# Reading a minibinder interface, mutation by mutation

The target is a Toprim domain-containing protein from Sphingobacterium.

Target sequence: MLTDTIGVIEPCMARQHLLFHTTNDLLNFCQLYPHWKDKPGQNVFTALGLSPSSSQLQELIIRFPNARLVGVFDNDIVGNVLDCKIVLWQRSKNIQFRLIQNDVTFRFKGIDFKIPAGEFSLHRFKTLTGIRSTYRTIKPKQYVSFLAMSSHTMGSL

Starting minibinder sequence: MFFHIDGLYIVTAPPDSELFFPILRKIVEVLEEFRRRGRRPTARELERELKRAFPDLPYVRVERM

Predicted complex (target, then binder):
Amino acid sequence: MLTDTIGVIEPCMARQHLLFHTTNDLLNFCQLYPHWKDKPGQNVFTALGLSPSSSQLQELIIRFPNARLVGVFDNDIVGNVLDCKIVLWQRSKNIQFRLIQNDVTFRFKGIDFKIPAGEFSLHRFKTLTGIRSTYRTIKPKQYVSFLAMSSHTMGSL
Amino acid sequence: MFFHIDGLYIVTAPPDSELFFPILRKIVEVLEEFRRRGRRPTARELERELKRAFPDLPYVRVERM
């Protein structure tokens, strides 16, 4: 068992849980925003891997039950759909999203939705479905991806 | 502090901001070394490598999900 007395924090005491696709995304983000490492006992950092799953997320929620989920994914179709999937997985729901002729389609509570890919986002999804969640996101400002943002702002290759 | 890596490993280490990048870089380095050998380390192997690299840590723990 781990205690605060020796500088170890229990999983239940974590307050923020940051989610990334890969370990490189995690590294790049924390180089861009180093303050996240300054409270290392309060923050959990997860690289989900190539194929995030509902069971993976549920296991993480059980392990870190008091940590607010923060999705750190790119501002593209894949990242925005994943944000929606995570919100659904938090509620033990699983919905299939499809990209058909530049439209994102899904079915929720018996209603079919069809949204142009360029307009699809977690915000739009929440508006259409009425779903509320404490899930937060951090998106790259002025860039399609955090990698593009890091390359531009760092000036290093 | 807690790292969940590749959906496979949870690494628990002291909450020291000065150790954040060194530990994370070492994790990546170890995983890459094993990948070149054609496999992934066990949780025990990764833990052993971290303890070797950071012998002054009061603890470091690796477990599989």
């Amino acid at each position: 068992m781990l205690t605060d007395t020796i500088g170890v924090i229990e999983p239940c005491m974590a307050r923020q849980h940051l989610l990334f696709h890969t370990t490189n995304d995690l590294l790049n983000f924390c180089q861009l925003y180093p303050h996240w490492k300054d409270k290392p006992g309060q923050n959990v950092f997860t690289a989900l891997g190539l194929s995030p799953s509902s069971s993976q997320l549920q296991e993480l929620i059980i392990r870190f039950p008091n940590a607010r989920l923060v999705g750190v994914f790119d501002n593209d179709i894949v990242g925005n759909v994943l944000d929606c999937k995570i919100v659904l997985w938090q509620r033990s729901k699983n919905i299939q999203f499809r990209l058909i002729q530049n439209d994102v389609t899904f079915r929720f509570k018996g209603i079919d939705f069809k949204i142009p890919a360029g307009e699809f986002s977690l915000h739009r999804f929440k508006t259409l479905t009425g779903i509320r969640s404490t899930y937060r996101t951090i998106k790259p400002k002025q860039y399609v991806s955090f990698l593009a943002m890091s390359s531009h702002t760092m000036g290093s290759l | 502090m807690f790292f969940h890596i590749d959906g496979l490993y949870i690494v628990t280490a002291p909450p020291d901001s000065e150790l954040f990048f060194p530990i994370l870089r070492k994790i990546v380095e170890v995983l890459e070394e094993f990948r070149r050998r054609g496999r992934r380390p066990t949780a025990r192997e990764l833990e052993r490598e971290l303890k070797r690299a950071f012998p002054d840590l009061p603890y470091v723990r690796v477990e599989r999900m």

Every structure here, and every gain, loss or tie in binding, is a computed estimate rather than a measurement.

## 1. G7V

If I had to sum up the predicted effect of G7V in a word, it'd be neutral. The comparison is with the template, meaning the best design so far, which for now is the starting sequence.

The binder's G7 sits in a loop and makes a backbone hydrogen bond with target A47. With valine there, the pose shifts, that bond disappears, and the new side chain only grazes target M1. Glycine allows backbone angles that valine resists, which may account for the shift, though the contacts don't explain the tie. The template keeps its glycine.

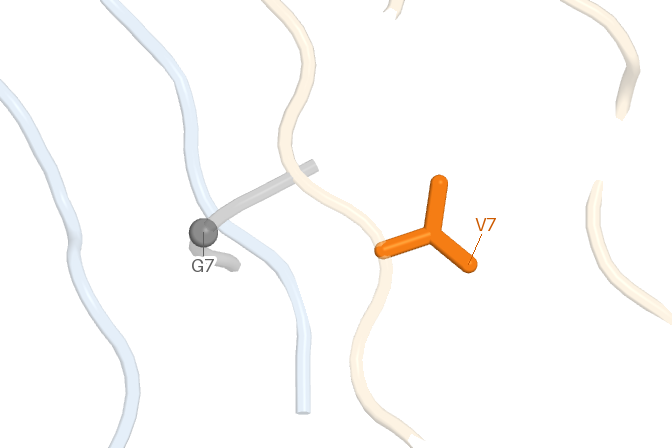
G7V with the old binder laid onto the new pose, the old residue in gray and the new in orange; target residues, blue in these close-ups, are too distant to be drawn here. Here and below, any dashes link polar atoms that lie close in one sampled model; the text counts only contacts that most of the models share.

## 2. F2L

In the F2L variant, predicted binding is weaker than in the template.

F2, on the binder's first strand, nestles against target I9, E10, P11, V44 and F64, while its backbone hydrogen-bonds with target F45. With leucine, the model cannot place the binder reliably. Leucine is still hydrophobic, but it is smaller and has no flat ring, so this mostly nonpolar patch probably cares about shape as well as greasiness.

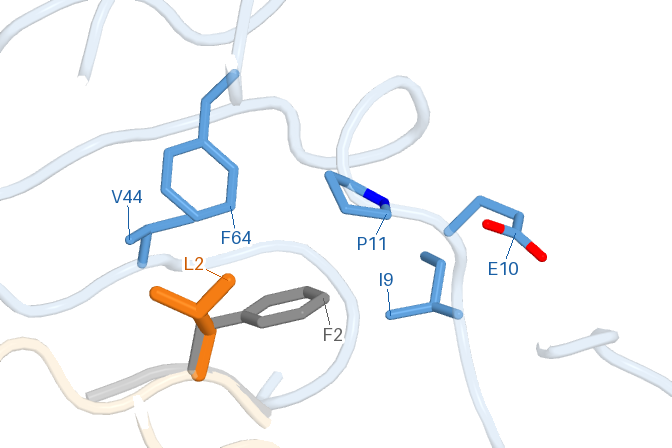
F2L laid onto the earlier design's pose, beside target I9, E10, P11, V44 and F64.

## 3. H4L

The modeled complex suggests that H4L loosens binding relative to the template.

Further along the same strand, H4 makes backbone hydrogen bonds with target F45 and A47 and rests against T46 and L60. The leucine variant has no dependable pose. Leucine could in principle make the same backbone bonds, so the side chain seems to matter. A flat, partly polar ring may suit the space by target T46 and L60 better than a branched hydrocarbon.

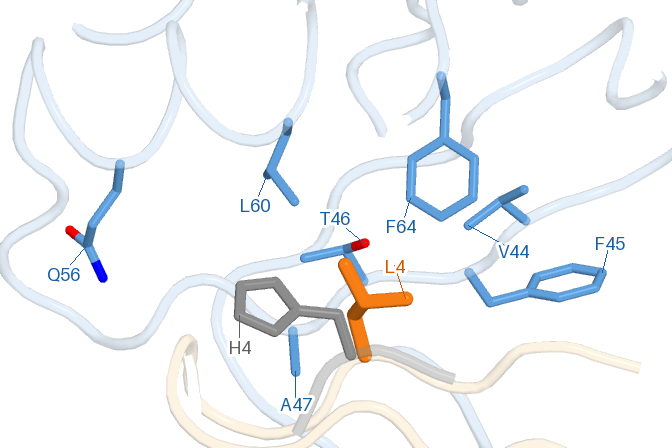
H4L near target F45, T46, A47 and L60.

## 4. F21W

F21W vs. the template: predicted to be weaker.

F21 projects from the binder's first helix onto target L27, C30, Q31 and K37, all helical residues. Glutamine and lysine have polar tips, but their carbon stems can cradle a phenyl ring. With tryptophan, the docking becomes uncertain, perhaps because the double ring doesn't match the contour that phenylalanine follows.

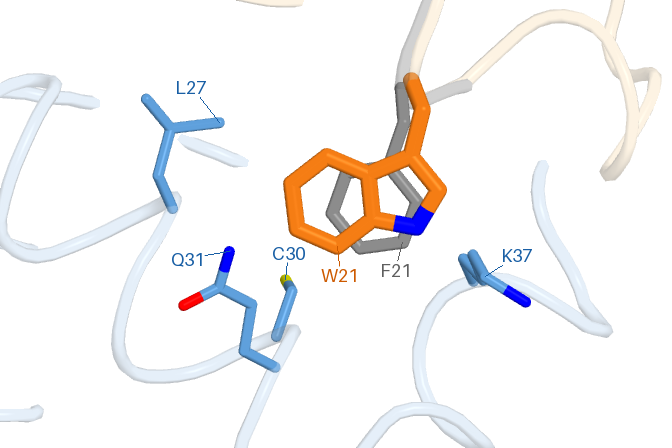
F21W among target L27, C30, Q31 and K37.

## 5. F20K

In a word, the prediction for F20K is worse.

The binder's F20 lies against target C30, K37 and F45, bridging a helical surface and the strand that the binder pairs with. Lysine leaves the model unsure where the binder belongs. It trades a rigid ring for a flexible, charged chain, which likely gives up nonpolar packing and could also bring a positive charge close to target K37.

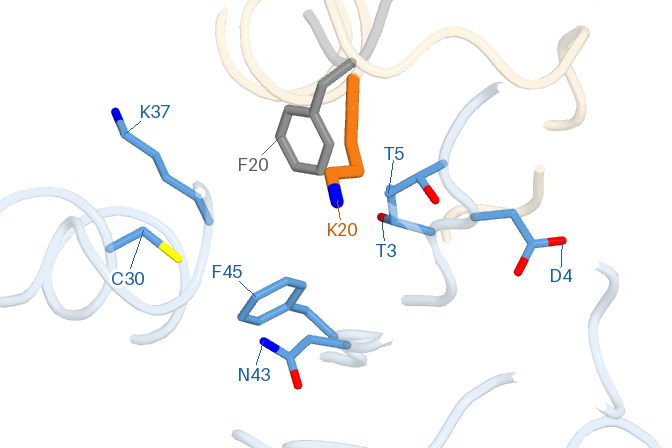
F20K with nearby target residues, including C30, K37 and F45.

## 6. R61K

With R61K, the hold on the target is expected to be weaker than in the template.

R61, on the binder's third strand, leans on target L2. Lysine preserves the charge, yet no trustworthy complex emerges. Arginine's broad, flat tip may offer a surface that lysine lacks, but such a modest contact doesn't really explain the result.

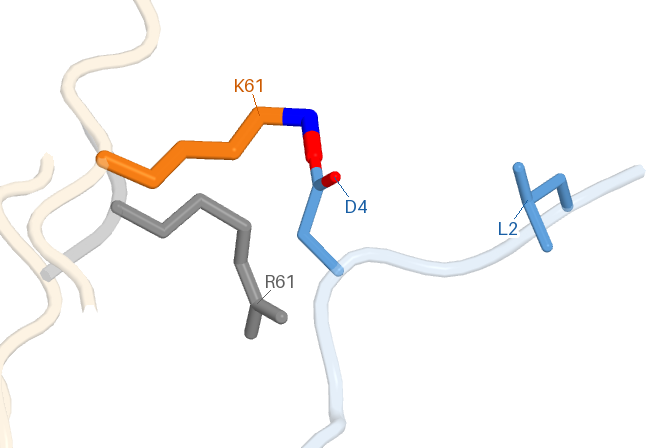
R61K beside target L2 and D4.

## 7. F20W

Modeling suggests that F20W weakens binding compared with the template.

Tryptophan keeps an aromatic side chain where the binder's F20 meets target C30, K37 and F45, but the variant doesn't settle into a convincing pose. Since both lysine and a larger aromatic lose ground, I infer that the site favors phenylalanine's particular size and nonpolar shape.

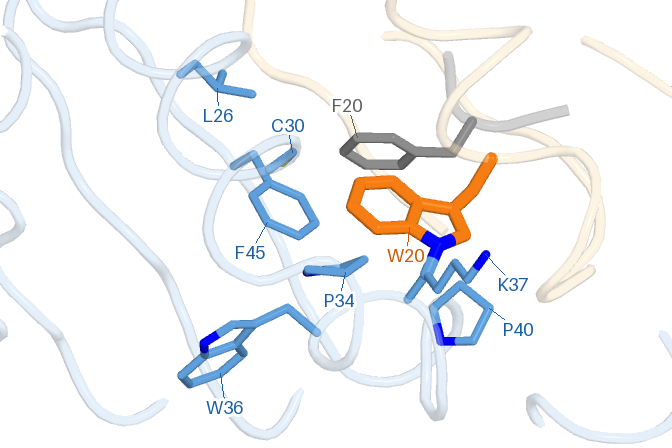
F20W amid target residues including L26, C30, K37 and F45.

## 8. I10T

I10T vs. the template: weaker, by prediction.

I10 sits on the binder's second strand and touches target R63, which also forms a salt bridge with the binder's E63. The threonine variant's placement is doubtful. Both residues are beta-branched and comfortable in strands, but threonine is shorter and polar. It may give the arginine less to rest on, or support the binder's own sheet less well.

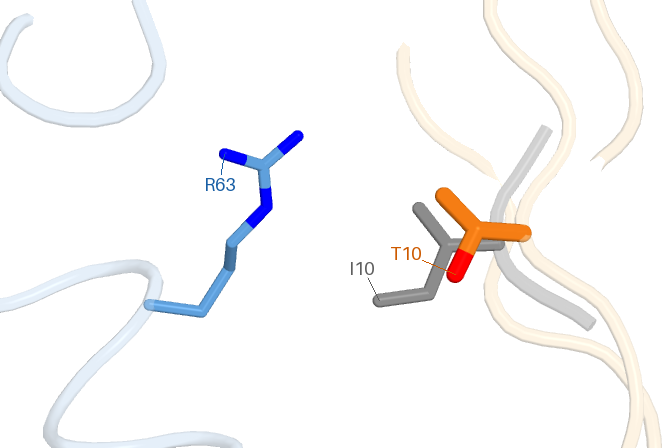
I10T next to target R63.

## 9. F2Q

My one-word summary of the computed effect of F2Q is worse.

Glutamine puts a polar amide where the binder's F2 meets target I9, E10, P11, V44 and F64, and no clear binding arrangement results. An amide is costly to bury without hydrogen-bonding partners. Taken with F2L, this suggests that the ring itself is what the patch favors.

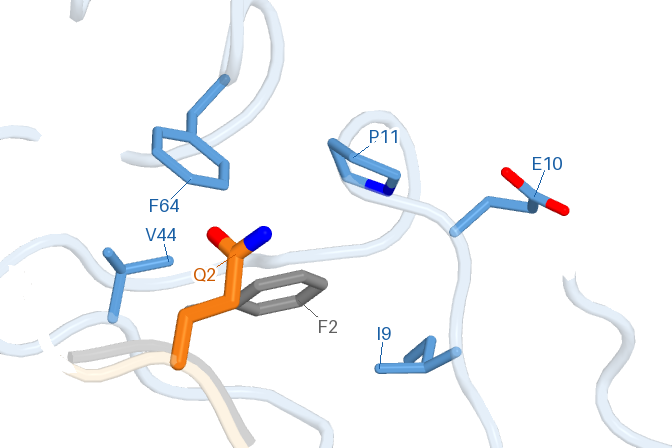
F2Q laid onto the earlier design's pose, with target I9, E10, P11, V44 and F64.

## 10. F21Y

The F21Y variant is predicted to bind less strongly than the template.

Tyrosine adds only a hydroxyl to the binder ring that contacts target L27, C30, Q31 and K37, yet the model loses confidence in the pose. The hydroxyl may lack room or a partner. As with tryptophan, departing from a plain phenyl ring appears to spoil the fit.

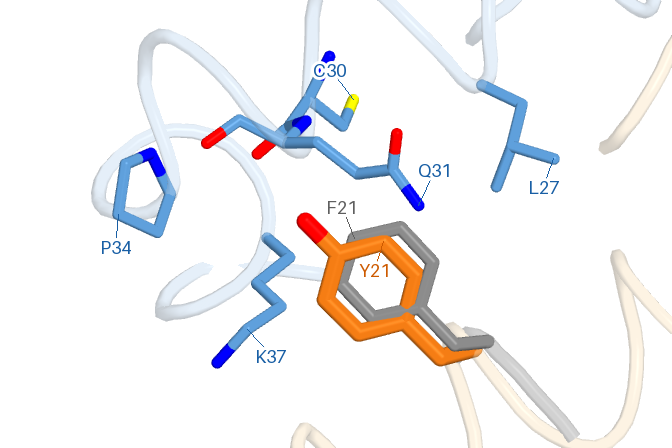
F21Y surrounded by target L27, C30, Q31, P34 and K37.

## 11. F20Q

The model points to looser binding for F20Q than for the template.

Glutamine is uncharged and suits helices, but when it replaces the binder ring lying against target C30, K37 and F45, the complex is again poorly defined. Charge is therefore unlikely to be the whole story for F20K. The common thread at this position is the loss of phenylalanine.

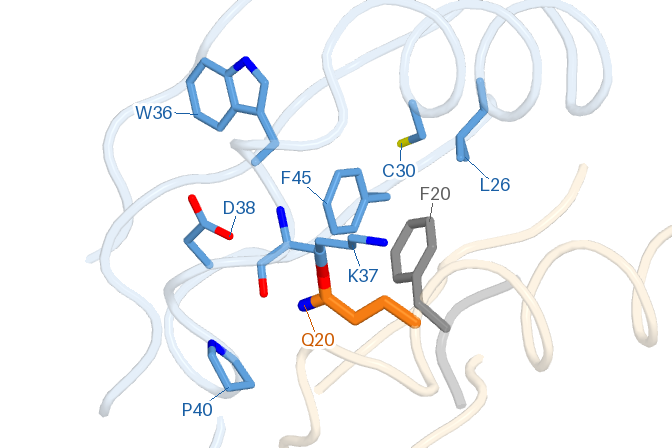
F20Q near target residues including C30, K37 and F45.

## 12. E47R

E47R vs. the template: predicted to be much stronger.

Position 47 lies on the binder's second helix, and neither glutamate nor arginine keeps up any contact with the target. Elsewhere, the binder's T12 gains packing against target I9. Reversing a charge could alter the binder's internal interactions or its long-range electrostatics, but the contacts don't account for so large a gain. E47R is carried forward as the new template.

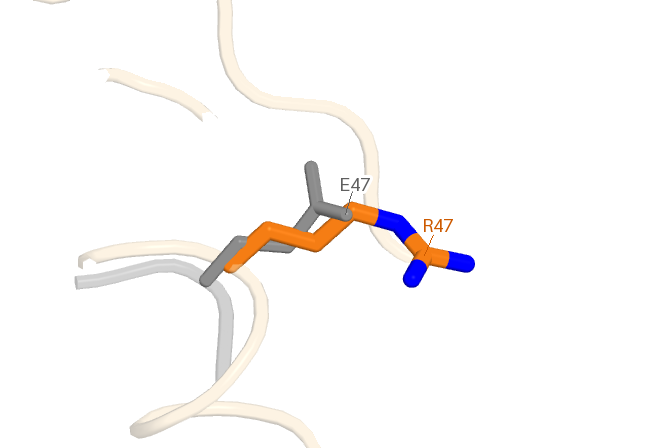
E47R, with no target residue near enough to be drawn.

## 13. K51R

If I had to sum up the prediction for K51R in a word, it'd be better.

This position is also on the binder's second helix, with no lasting target contact before or after. The charge stays the same, though arginine favors helices slightly more and offers more hydrogen-bond donors. It might steady the fold, but nothing at the interface explains the improvement. The template now carries E47R+K51R.

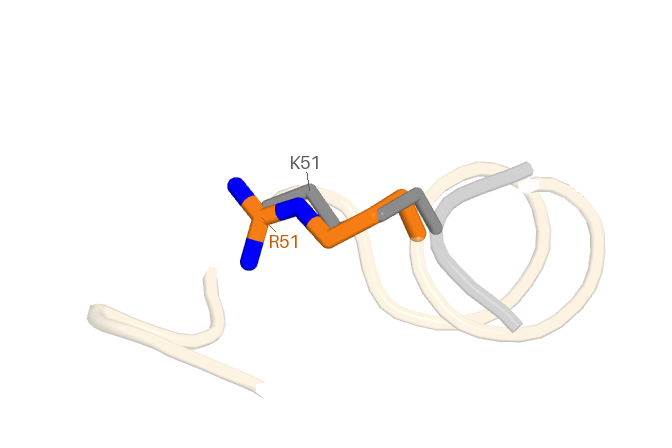
K51R, too far from the target for any of its residues to appear.

## 14. F2W

In the F2W variant, computed binding is far weaker than in the template.

In the current template, the binder's F2 touches target A14 as well as I9, E10, P11, V44 and F64, and retains its backbone bond with F45. Tryptophan yields no reliable pose. Its extra bulk may crowd the patch and disturb the strand pairing next door. Smaller, polar and larger replacements have now all fallen short, which suggests a close fit to phenylalanine.

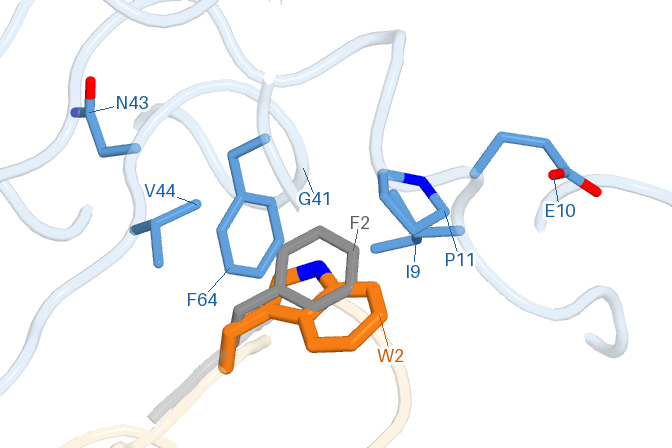
F2W with surrounding target residues, including I9, P11, V44 and F64.

## 15. V28M

The modeled complex suggests that V28M tightens binding relative to the template.

V28, on the binder's first helix, contacts target T23. Methionine keeps that contact and also reaches target L27, while elsewhere the binder's M65 picks up target Q56. A longer, flexible nonpolar chain plausibly covers surface that valine cannot reach, and methionine is also more at home in a helix. The template becomes V28M+E47R+K51R.

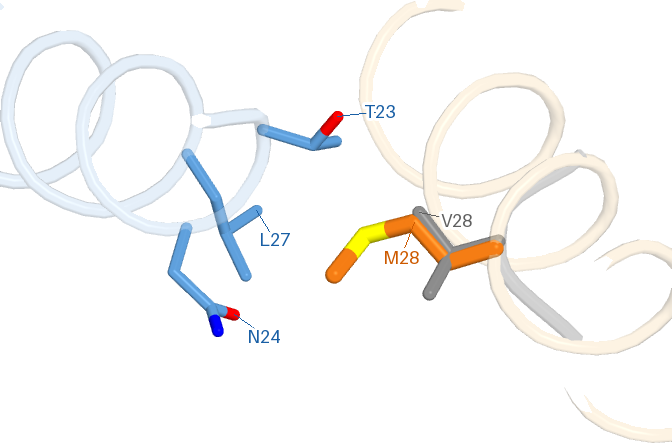
V28M alongside target T23, N24 and L27.

## 16. F21M

F21M vs. the template: far weaker in the prediction.

The binder's methionine still meets target L27, Q31 and K37, but loses phenylalanine's contact with C30. The binder's P15 gains target G41 and its L24 gains target L26, without making up the difference. A slim chain probably fills the site less completely than a ring. Together with F21W and F21Y, this points to phenylalanine as the best match among those tried.

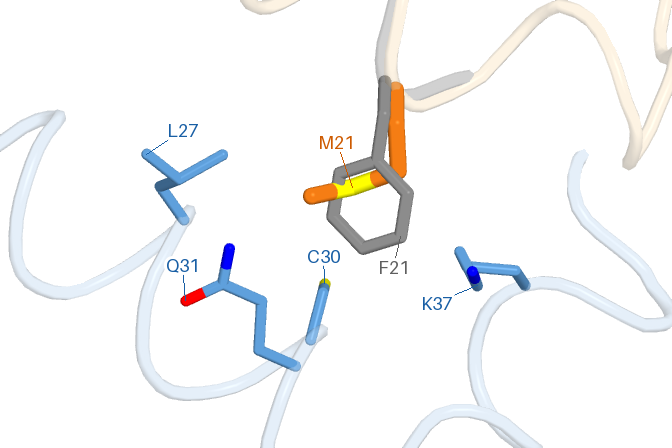
F21M facing target L27, C30, Q31 and K37.

## 17. F20G

The short verdict on F20G is a prediction of much worse binding.

Glycine removes the binder side chain that spans target C30, K37 and F45, and the model finds no pose it can trust. The mutation likely leaves a gap at the interface, and glycine also tends to destabilize helices. Like the other replacements here, it cannot supply phenylalanine's packing surface.

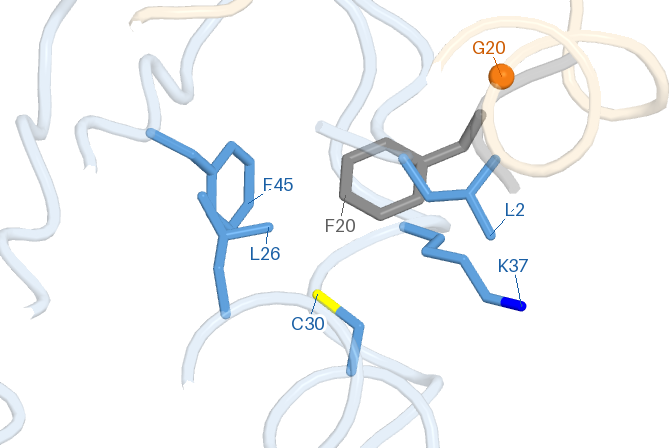
F20G with target residues including C30, K37 and F45.

## 18. S17F

With S17F, binding is expected to be much weaker than in the template.

S17, near the start of the binder's first helix, just brushes target K37, D38 and P40. With phenylalanine, the binder's position becomes uncertain. A light contact need not mean spare room, and a bulky hydrophobic ring may be a poor neighbor for this partly charged rim.

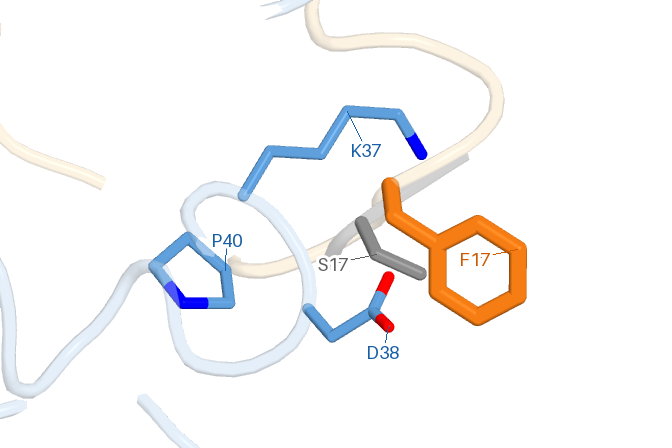
S17F by target K37, D38 and P40.

## 19. S17D

Modeling suggests that S17D greatly loosens binding relative to the template.

Where the binder's serine only skims target K37, D38 and P40, aspartate puts a negative charge close to D38. Repulsion is a likely cost, which the nearby K37 apparently doesn't offset. Considering phenylalanine too, this spot seems to prefer something small and uncharged. The template keeps its serine.

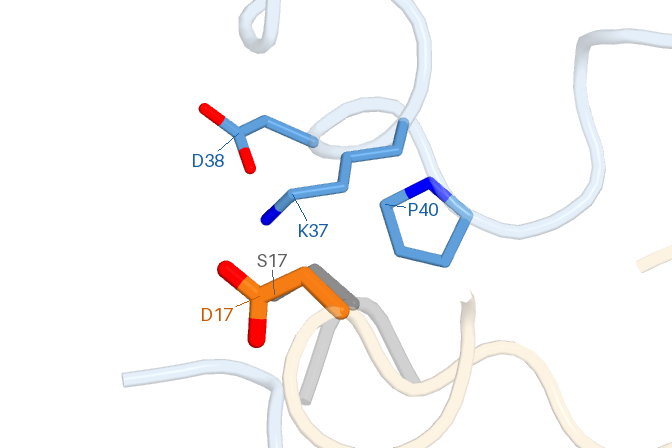
S17D close to target K37, D38 and P40.

## What this target wants from a binder

The best design overall is V28M+E47R+K51R. It is predicted to bind far better than the starting design, and its interface is modeled with confidence.

Final sequence: MFFHIDGLYIVTAPPDSELFFPILRKIMEVLEEFRRRGRRPTARELRRELRRAFPDLPYVRVERM

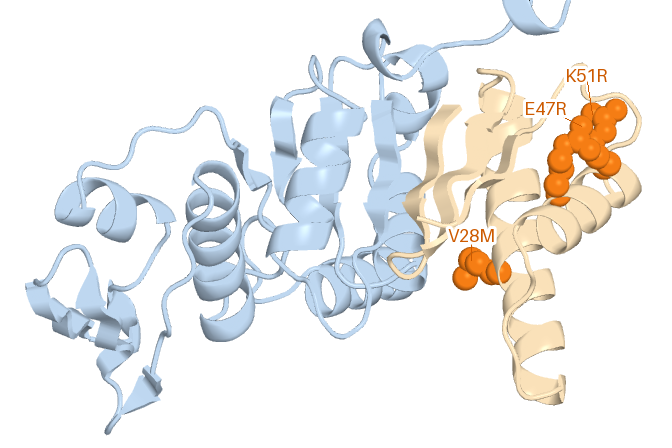
The whole final complex, with the target in pale blue, the binder in pale orange and the side chains that differ from the start as orange spheres.

The predictions favor a binder that pairs its backbone with the target's strand at F45 and A47, using F2, H4 and the loop residues D6 and G7. Histidine is preferred over leucine at binder position 4, while position 7 tolerates valine with a shifted pose and no gain.

Around that pairing, they favor phenylalanine at binder positions 2, 20 and 21. F2 covers the patch around target I9, P11, V44 and F64, F20 spans target C30, K37 and F45, and F21 fits against target L27, C30, Q31 and K37. Every replacement tried at these positions, including other aromatics, weakens predicted binding.

Toward the edges, the models prefer a long nonpolar methionine at binder position 28, reaching target T23 and L27. They also prefer isoleucine to threonine at position 10, beside the salt bridge between binder E63 and target R63. At binder position 17, they favor small, neutral serine, with bulk or negative charge near target D38 best avoided.

Finally, the predictions favor arginine at binder positions 47 and 51, and over lysine at 61. None of these makes a steady target contact in the final model, so those preferences remain largely unexplained.